The binder covers a stretch of the target's β-strands and a neighbouring loop, a surface where a tryptophan, leucines and a tyrosine lie among arginines and acidic side chains. The target is a carboxypeptidase regulatory-like domain-containing protein from Candidatus Rokubacteria bacterium, and the binder is an 86-residue minibinder that meets it with strands of its own. All structures and binding outcomes here are predicted by computation, and none has been measured.

Target sequence: MIQHRHLVTLGAAACVALSLGTAWGAELRGRMTLASGQPAANEAIQLKDKEIGRTDGAGAYLLNLPAGKHTLTVKGQPVDVQVSPNGSRQDVRLK

Starting binder: DDDDFEFEFRRSEAGDMIKLAARRRREDGVDIYLAYAFREDDGVHMIFHTPEYITRIITPEEFDRYLRDPEAFRRLLLEVLREALQ

Predicted starting complex, target first:
């Protein structure tokens, strides 16, 4: 027996606009190079198996990340990075 | 119409980077797309954080144009987004 309770009407989707506050995290930029010293060109940069950036043809990259430590994955290798609130530069040499 | 975006343009204090955010509110969230252009020793690098990550190299003259004319940079991001969202 189903009682018809007037569920307090779920308010029309009071979808709180996701307030991201700001579009900007901190910038982490630099160059990625292969063990040979050649640019690590056009490589996907992943965080937790999600692509979050990509190097260009000269191996340059720029990521928008929360400040703090992160472990990225590039060419299947872990890459530890440190991002300061005011932006950071870190050049990376892959193995 | 993709003109529902609100834009935020910033210049770095050193003048070596410009960045642009395009934000669109939706009923179920917010779309945010980013564009950066930054000077390096070998040229100006441009990176789009759009549904697919897109990179370009541009000339210093093109960079100076976008630095002085944020509307030109906004139009470029919208063009990139139109291609990416099709």
């Amino acid at each position: 027996m189903i009682q018809h309770r007037h569920l307090v009407t779920l308010g029309a989707a009071a979808c709180v606009a996701l307030s991201l506050g700001t579009a900007w995290g901190a910038e982490l930029r630099g160059r990625m190079t292969l063990a040979s010293g050649q640019p690590a060109a056009n490589e996907a940069i992943q965080l937790k198996d999600k692509e979050i950036g990509r190097t260009d043809g000269a191996g340059a990259y720029l990521l928008n990340l929360p400040a703090g430590k992160h472990t990225l994955t590039v060419k299947g290798q872990p890459v530890d990075v440190q991002v300061s609130p005011n932006g950071s530069r870190q050049d990376v040499r892959l193995k | 119409d993709d003109d529902d975006f609100e834009f935020e343009f910033r210049r770095s204090e050193a003048g070596d980077m410009i960045k642009l955010a395009a934000r669109r509110r939706r009923e179920d969230g917010v779309d945010i797309y980013l564009a950066y252009a930054f000077r390096e020793d070998d040229g100006v690098h441009m990176i789009f954080h759009t549904p697919e990550y897109i990179t370009r190299i541009i000339t210093p003259e093109e960079f100076d144009r976008y630095l002085r004319d944020p509307e030109a940079f906004r139009r470029l991001l919208l063009e990139v987004l139109r291609e990416a969202l099709q």

At one end of the starting interface, several binder side chains gather around the target's W24. In the middle, the binder's Y36, F38 and I47 cover the target's L62, while its acidic D16, E40 and D42 pair with target arginines. Each variant makes one edit to the running best, which at first is the starting design.

What does Y53F do in the loop between the binder's fourth and fifth strands? Predicted binding stays about the same. The tyrosine rests against the target's E51, I52 and G53 and hydrogen bonds to the backbone of I52. Phenylalanine gives up that bond but keeps the packing, which suggests that the hydroxyl adds little. The edit is not kept.

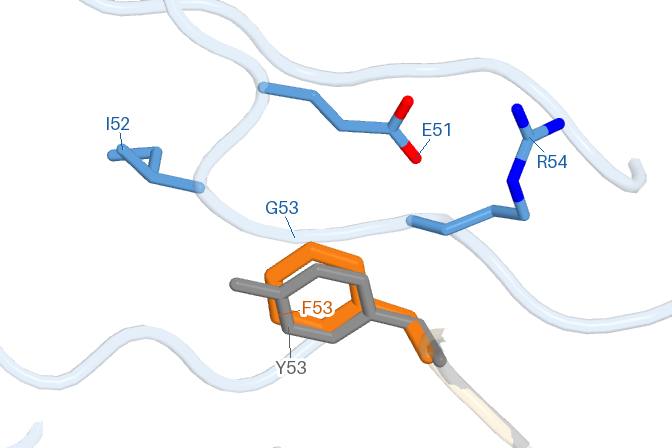
Y53F, with the old binder laid onto the new pose, showing the old side chain in gray, the new one in orange and the target's E51, I52, G53 and R54 in blue. These views use one predicted model apiece and draw its polar contacts as dashes; a bond that most other predictions lack is treated as absent in the text.

How does a charge reversal on the third strand, E40R, fare? The variant is far less likely to bind, by the model. The glutamate forms salt bridges with the target's R31 and R89, and with arginine in its place the binder cannot be placed on the target with confidence. Repulsion between like charges is the probable cause, and E40 stays.

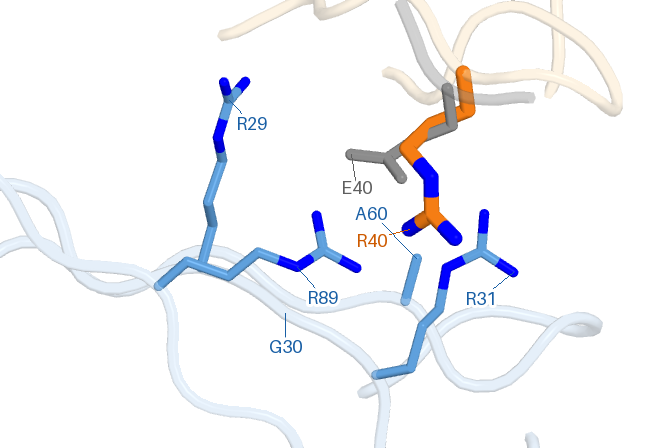
E40R, laid onto the earlier design's pose, with the target's R29, R31, A60 and R89.

What happens when L34R puts a charged side chain in place of a hydrophobic one on the third strand? Predicted affinity is higher, and this variant becomes the running best. Like the leucine, the arginine lies against the target's W24 and N64, but it also hydrogen bonds to the backbone of the target's A23. Its long stem and polar tip seem to suit a spot that offers both a ring and an accessible backbone.

The pose shifts too, which may contribute. The binder's Y36 gains a hydrogen bond to the target's N64, its H49 settles against the target's L62, and its M17 leaves the target's E27.

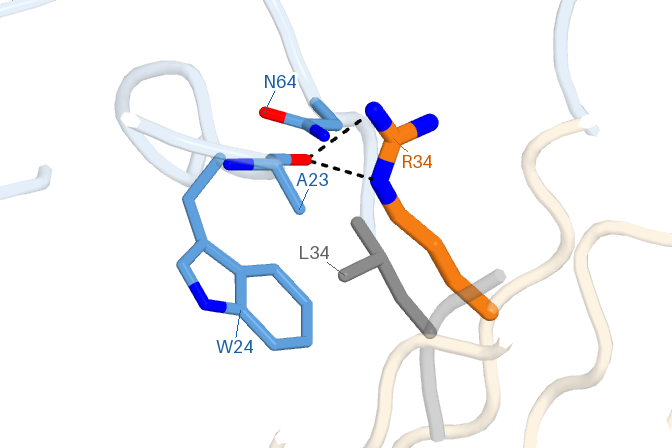
L34R beside the target's A23, W24 and N64.

Does it matter if G29H adds a side chain early in the third strand? The predicted effect is neutral. Neither glycine nor histidine keeps up any contact with the target, and the running best retains G29.

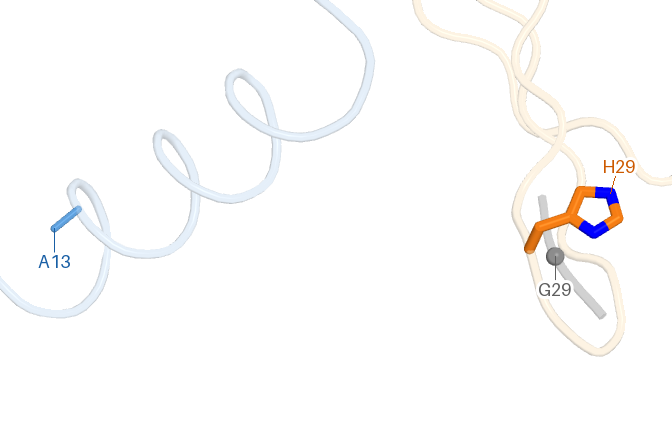
G29H, shown with the target's A13.

How does Y53F fare now that the binder carries R34? Once again, predicted affinity hardly moves. In this pose the tyrosine simply lies against the target's E51, I52 and G53, and phenylalanine does likewise. The hydroxyl looks dispensable in both settings, but removing it gains nothing, so Y53 remains.

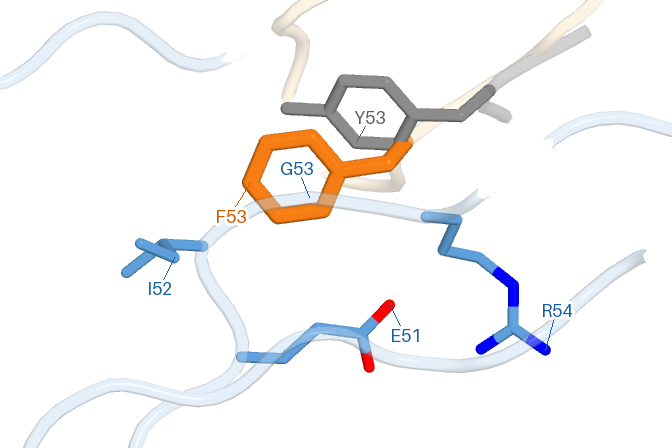
Y53F alongside the target's E51, I52, G53 and R54.

What follows from I57N, which makes a position on the fifth strand polar? Predicted binding is much weaker, and the edit is dropped. Both side chains only graze the target's D56, and elsewhere the binder's Y36 loses its hydrogen bond to the target's N64. These contacts hardly explain so large a loss. Isoleucine generally favors β-strands more than asparagine does, so the edit may unsettle the binder's own sheet.

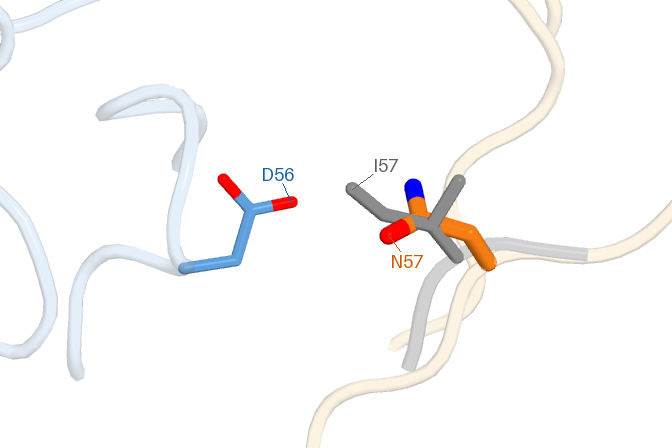
I57N next to the target's D56.

And if E52G removes a side chain from the loop after the fourth strand? This variant is superior by the score and becomes the running best, carrying G52 along with R34. The glutamate has no lasting contact with the target, and the glycine only brushes the target's R54, so the contacts leave the gain unexplained. Glycine may let the loop turn more easily, or it may help to lose a negative charge from a loop that lies near the target's E51.

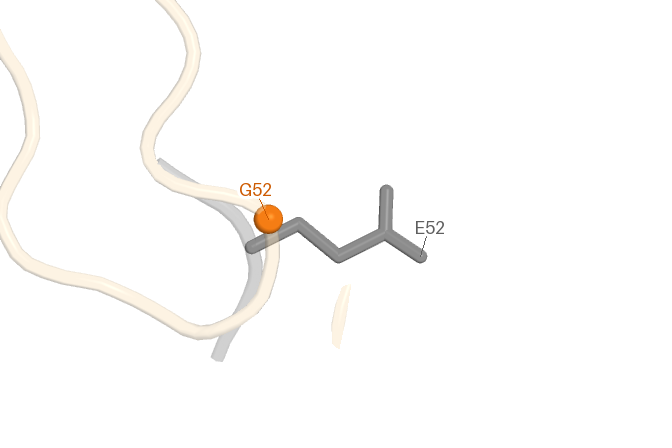
E52G, with no target residue near enough to be drawn.

What comes of trading one ring for another with H45F, on the fourth strand? The predicted effect is strongly negative, so H45 stays. Histidine hydrogen bonds to the target's R31 and D56 and rests on its A60. Phenylalanine touches all of these and the target's A58 as well, but cannot make the bonds. The binder's E40 also exchanges its salt bridge to the target's R31 for one to R29. This charged patch appears to need a polar partner, and broader packing does not compensate.

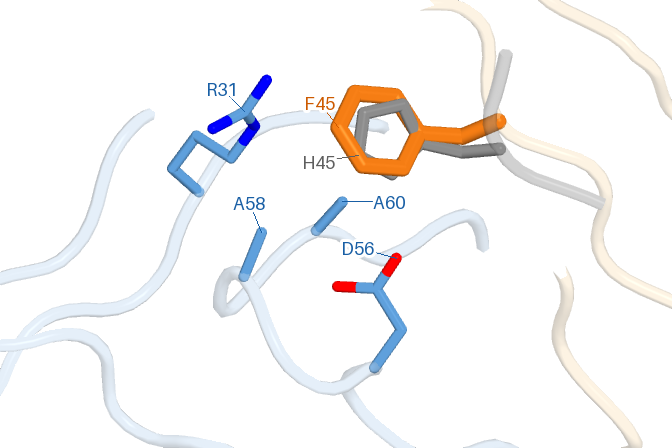
H45F among the target's R31, D56, A58 and A60.

Does the hydroxyl that F38Y adds on the third strand change anything? By the model, the variant is about as likely to bind as the running best. Either ring sits against the target's R29 and L62. Elsewhere, the binder's M17 gains contact with the target's E27 and L62, and its D41 forms a salt bridge with the target's R31. Meanwhile the binder's H45 loses its hydrogen bond to R31, and its I47 comes away from the target's Y61 and L62. The gains and losses may cancel, and the edit is not carried forward.

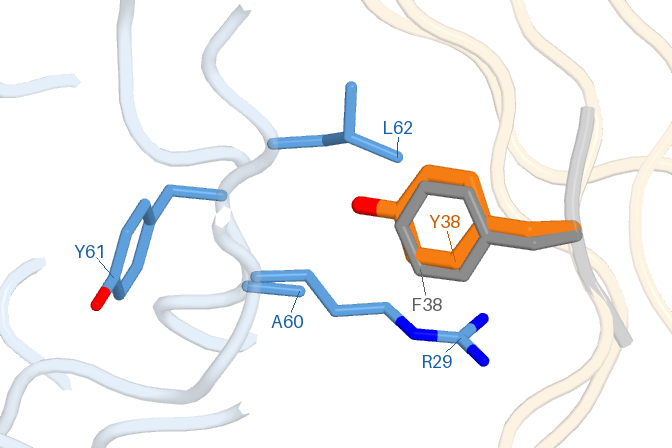
F38Y with the target's R29, A60, Y61 and L62, the old binder laid onto the new pose.

What about Y36I, which puts a branched aliphatic side chain in the middle of the third strand? Predicted affinity is lower. Tyrosine spans the target's W24, E27 and L62, whereas isoleucine reaches only L62. The pose shifts, and the binder's M17 picks up the target's R29. The long aromatic side chain probably matters because it links the tryptophan patch to the leucine patch, and the running best keeps it.

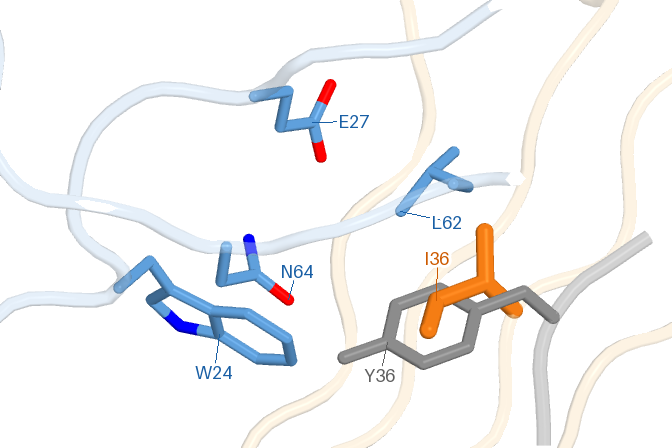
Y36I facing the target's W24, E27, L62 and N64.

How does the design respond to I47F, an aliphatic-to-aromatic edit on the fourth strand? Predicted binding is stronger, and F47 joins R34 and G52 in the running best. Phenylalanine keeps the isoleucine's contacts with the target's Y61 and L62 and extends to its A60, while the binder's I57 now rests against the target's D56. The larger side chain seems to cover this fairly nonpolar stretch more fully.

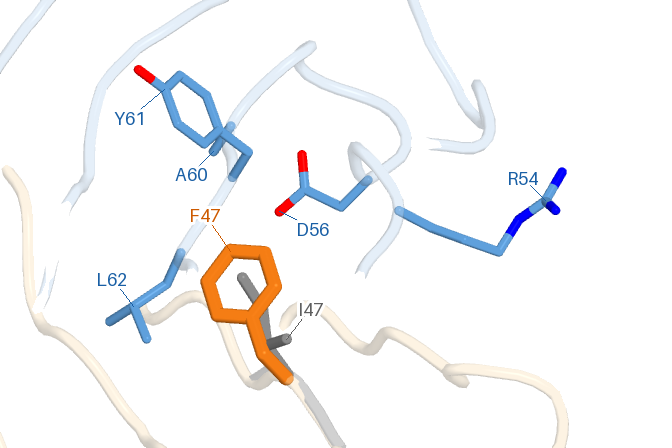
I47F with the target's R54, D56, A60, Y61 and L62, the old binder laid onto the new pose.

Does trimming a third-strand side chain with V30A make a difference? The variant is about level by the score. Neither valine nor alanine engages the target consistently, and the edit is set aside.

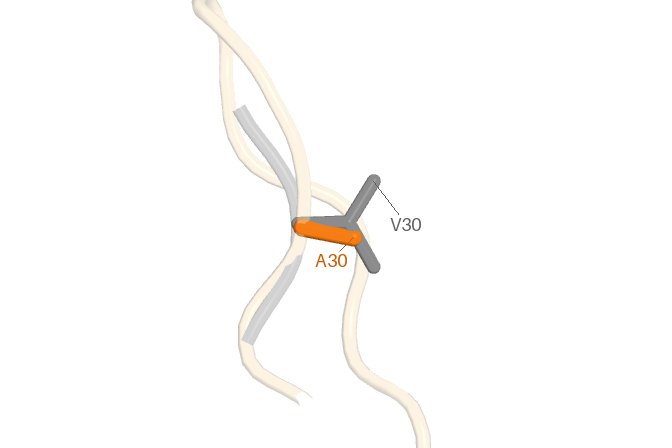
V30A, with the old binder laid onto the new pose and no target residue close enough to draw.

What does F9Y bring to the first strand? Predicted binding is essentially unchanged, and F9 stays. Although the binder's E8 and R10 both touch the target's W24, neither ring at the position between them holds a contact with the target. Side chains alternate faces along a strand, so this one presumably points away.

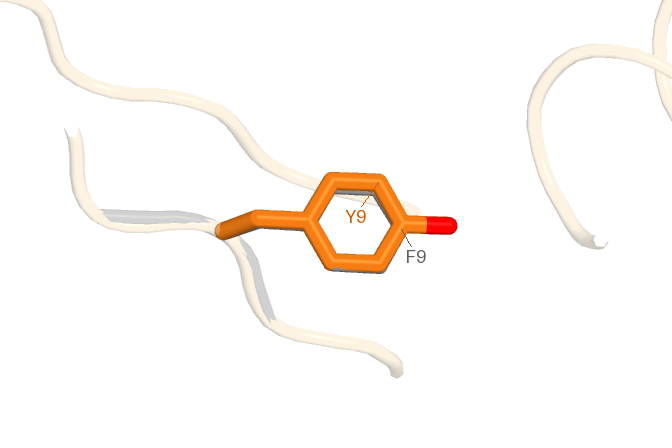
F9Y, with the old binder laid onto the new pose and no target residue within drawing range.

What if V30P places a proline in the third strand? Predicted affinity is about the same. Proline, like valine, makes no stable contact with the target here. It often disrupts strands because it lacks a backbone amide hydrogen, but a position near the start of this one may be forgiving. The running best keeps V30.

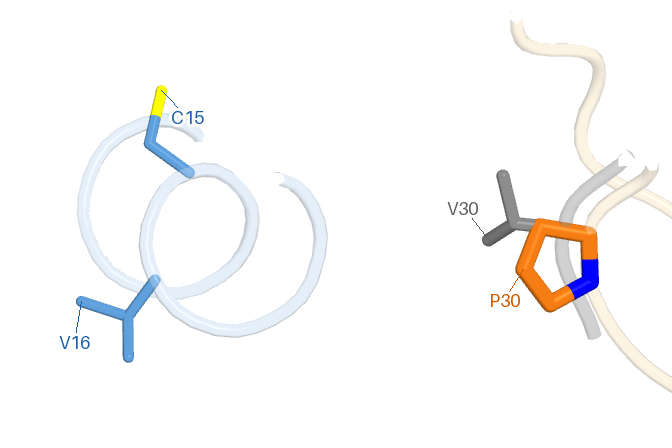
V30P, shown with the target's C15 and V16.

How does the shorter side chain of L20V do on the second strand? There is little predicted effect either way. Leucine and valine both make only glancing contact with the target's W24, so the interface seems to depend little on the choice between them. The edit is not adopted.

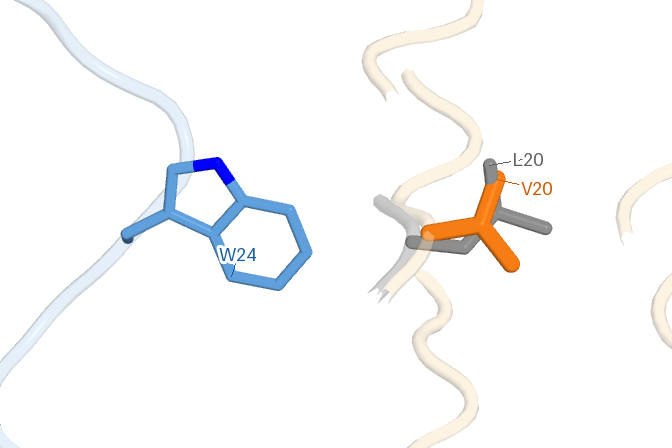
L20V near the target's W24, the old binder laid onto the new pose.

What happens when Y53R replaces the loop tyrosine with a flexible, positively charged side chain? The variant is inferior by the score, and Y53 is retained. Both residues lie along the target's E51, I52, G53 and R54, with tyrosine hydrogen bonding to the backbone of E51 and arginine to that of I52. Such similar contacts do not settle the cause. Since phenylalanine is tolerated in earlier variants, a rigid ring may be what counts, or the new charge may sit poorly beside the target's R54.

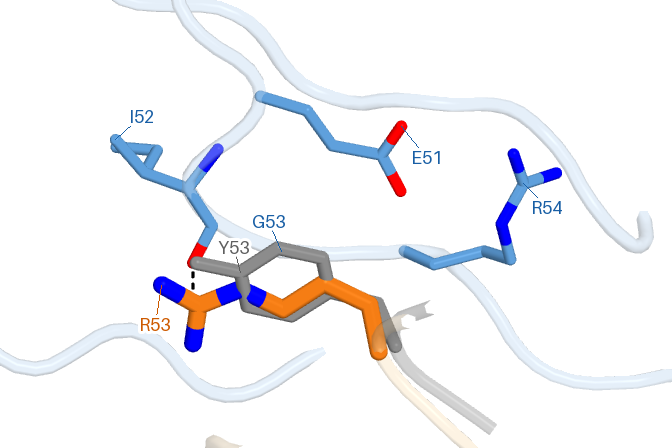
Y53R against the target's E51, I52, G53 and R54.

The best design overall carries L34R, E52G and I47F. Its predicted binding is far stronger than that of the starting design, and its interface is modelled with confidence.

Final binder: DDDDFEFEFRRSEAGDMIKLAARRRREDGVDIYRAYAFREDDGVHMFFHTPGYITRIITPEEFDRYLRDPEAFRRLLLEVLREALQ

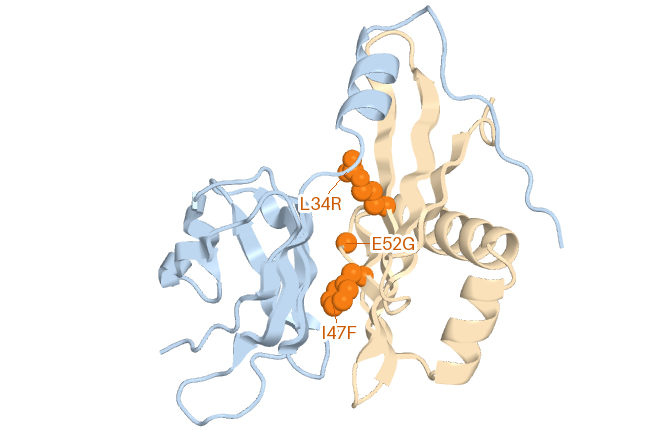
The whole final complex, with the target in pale blue, the binder in pale orange and the side chains that differ from the start as orange spheres.

The predictions favor a binder that surrounds the target's W24 and covers its strand from A60 to L63. Around W24, they prefer arginine to leucine at binder position 34, where it also bonds to the target's backbone, and tyrosine to isoleucine at position 36, where it reaches across to L62. The binder's E8, R10, K19 and A21 complete that cluster, though no variant tests them. Over the strand, they prefer phenylalanine to isoleucine at position 47, next to the backbone hydrogen bond made by the binder's H49. Either phenylalanine or tyrosine serves at positions 38 and 53, and glycine is favored over glutamate at position 52.

At the target's charged patch of R31, R89 and D56, the predictions favor complementary polar groups: an acid at binder position 40 and a hydrogen-bonding histidine at 45. Position 57 does better as isoleucine, despite its modest contact. The edits to avoid most are a positive charge at 40, a nonpolar ring at 45 and asparagine at 57, followed by loss of the aromatic ring at 36 or 53. The edits tried at binder positions 9, 20, 29 and 30, which have little or no contact with the target, leave predicted binding about where it is.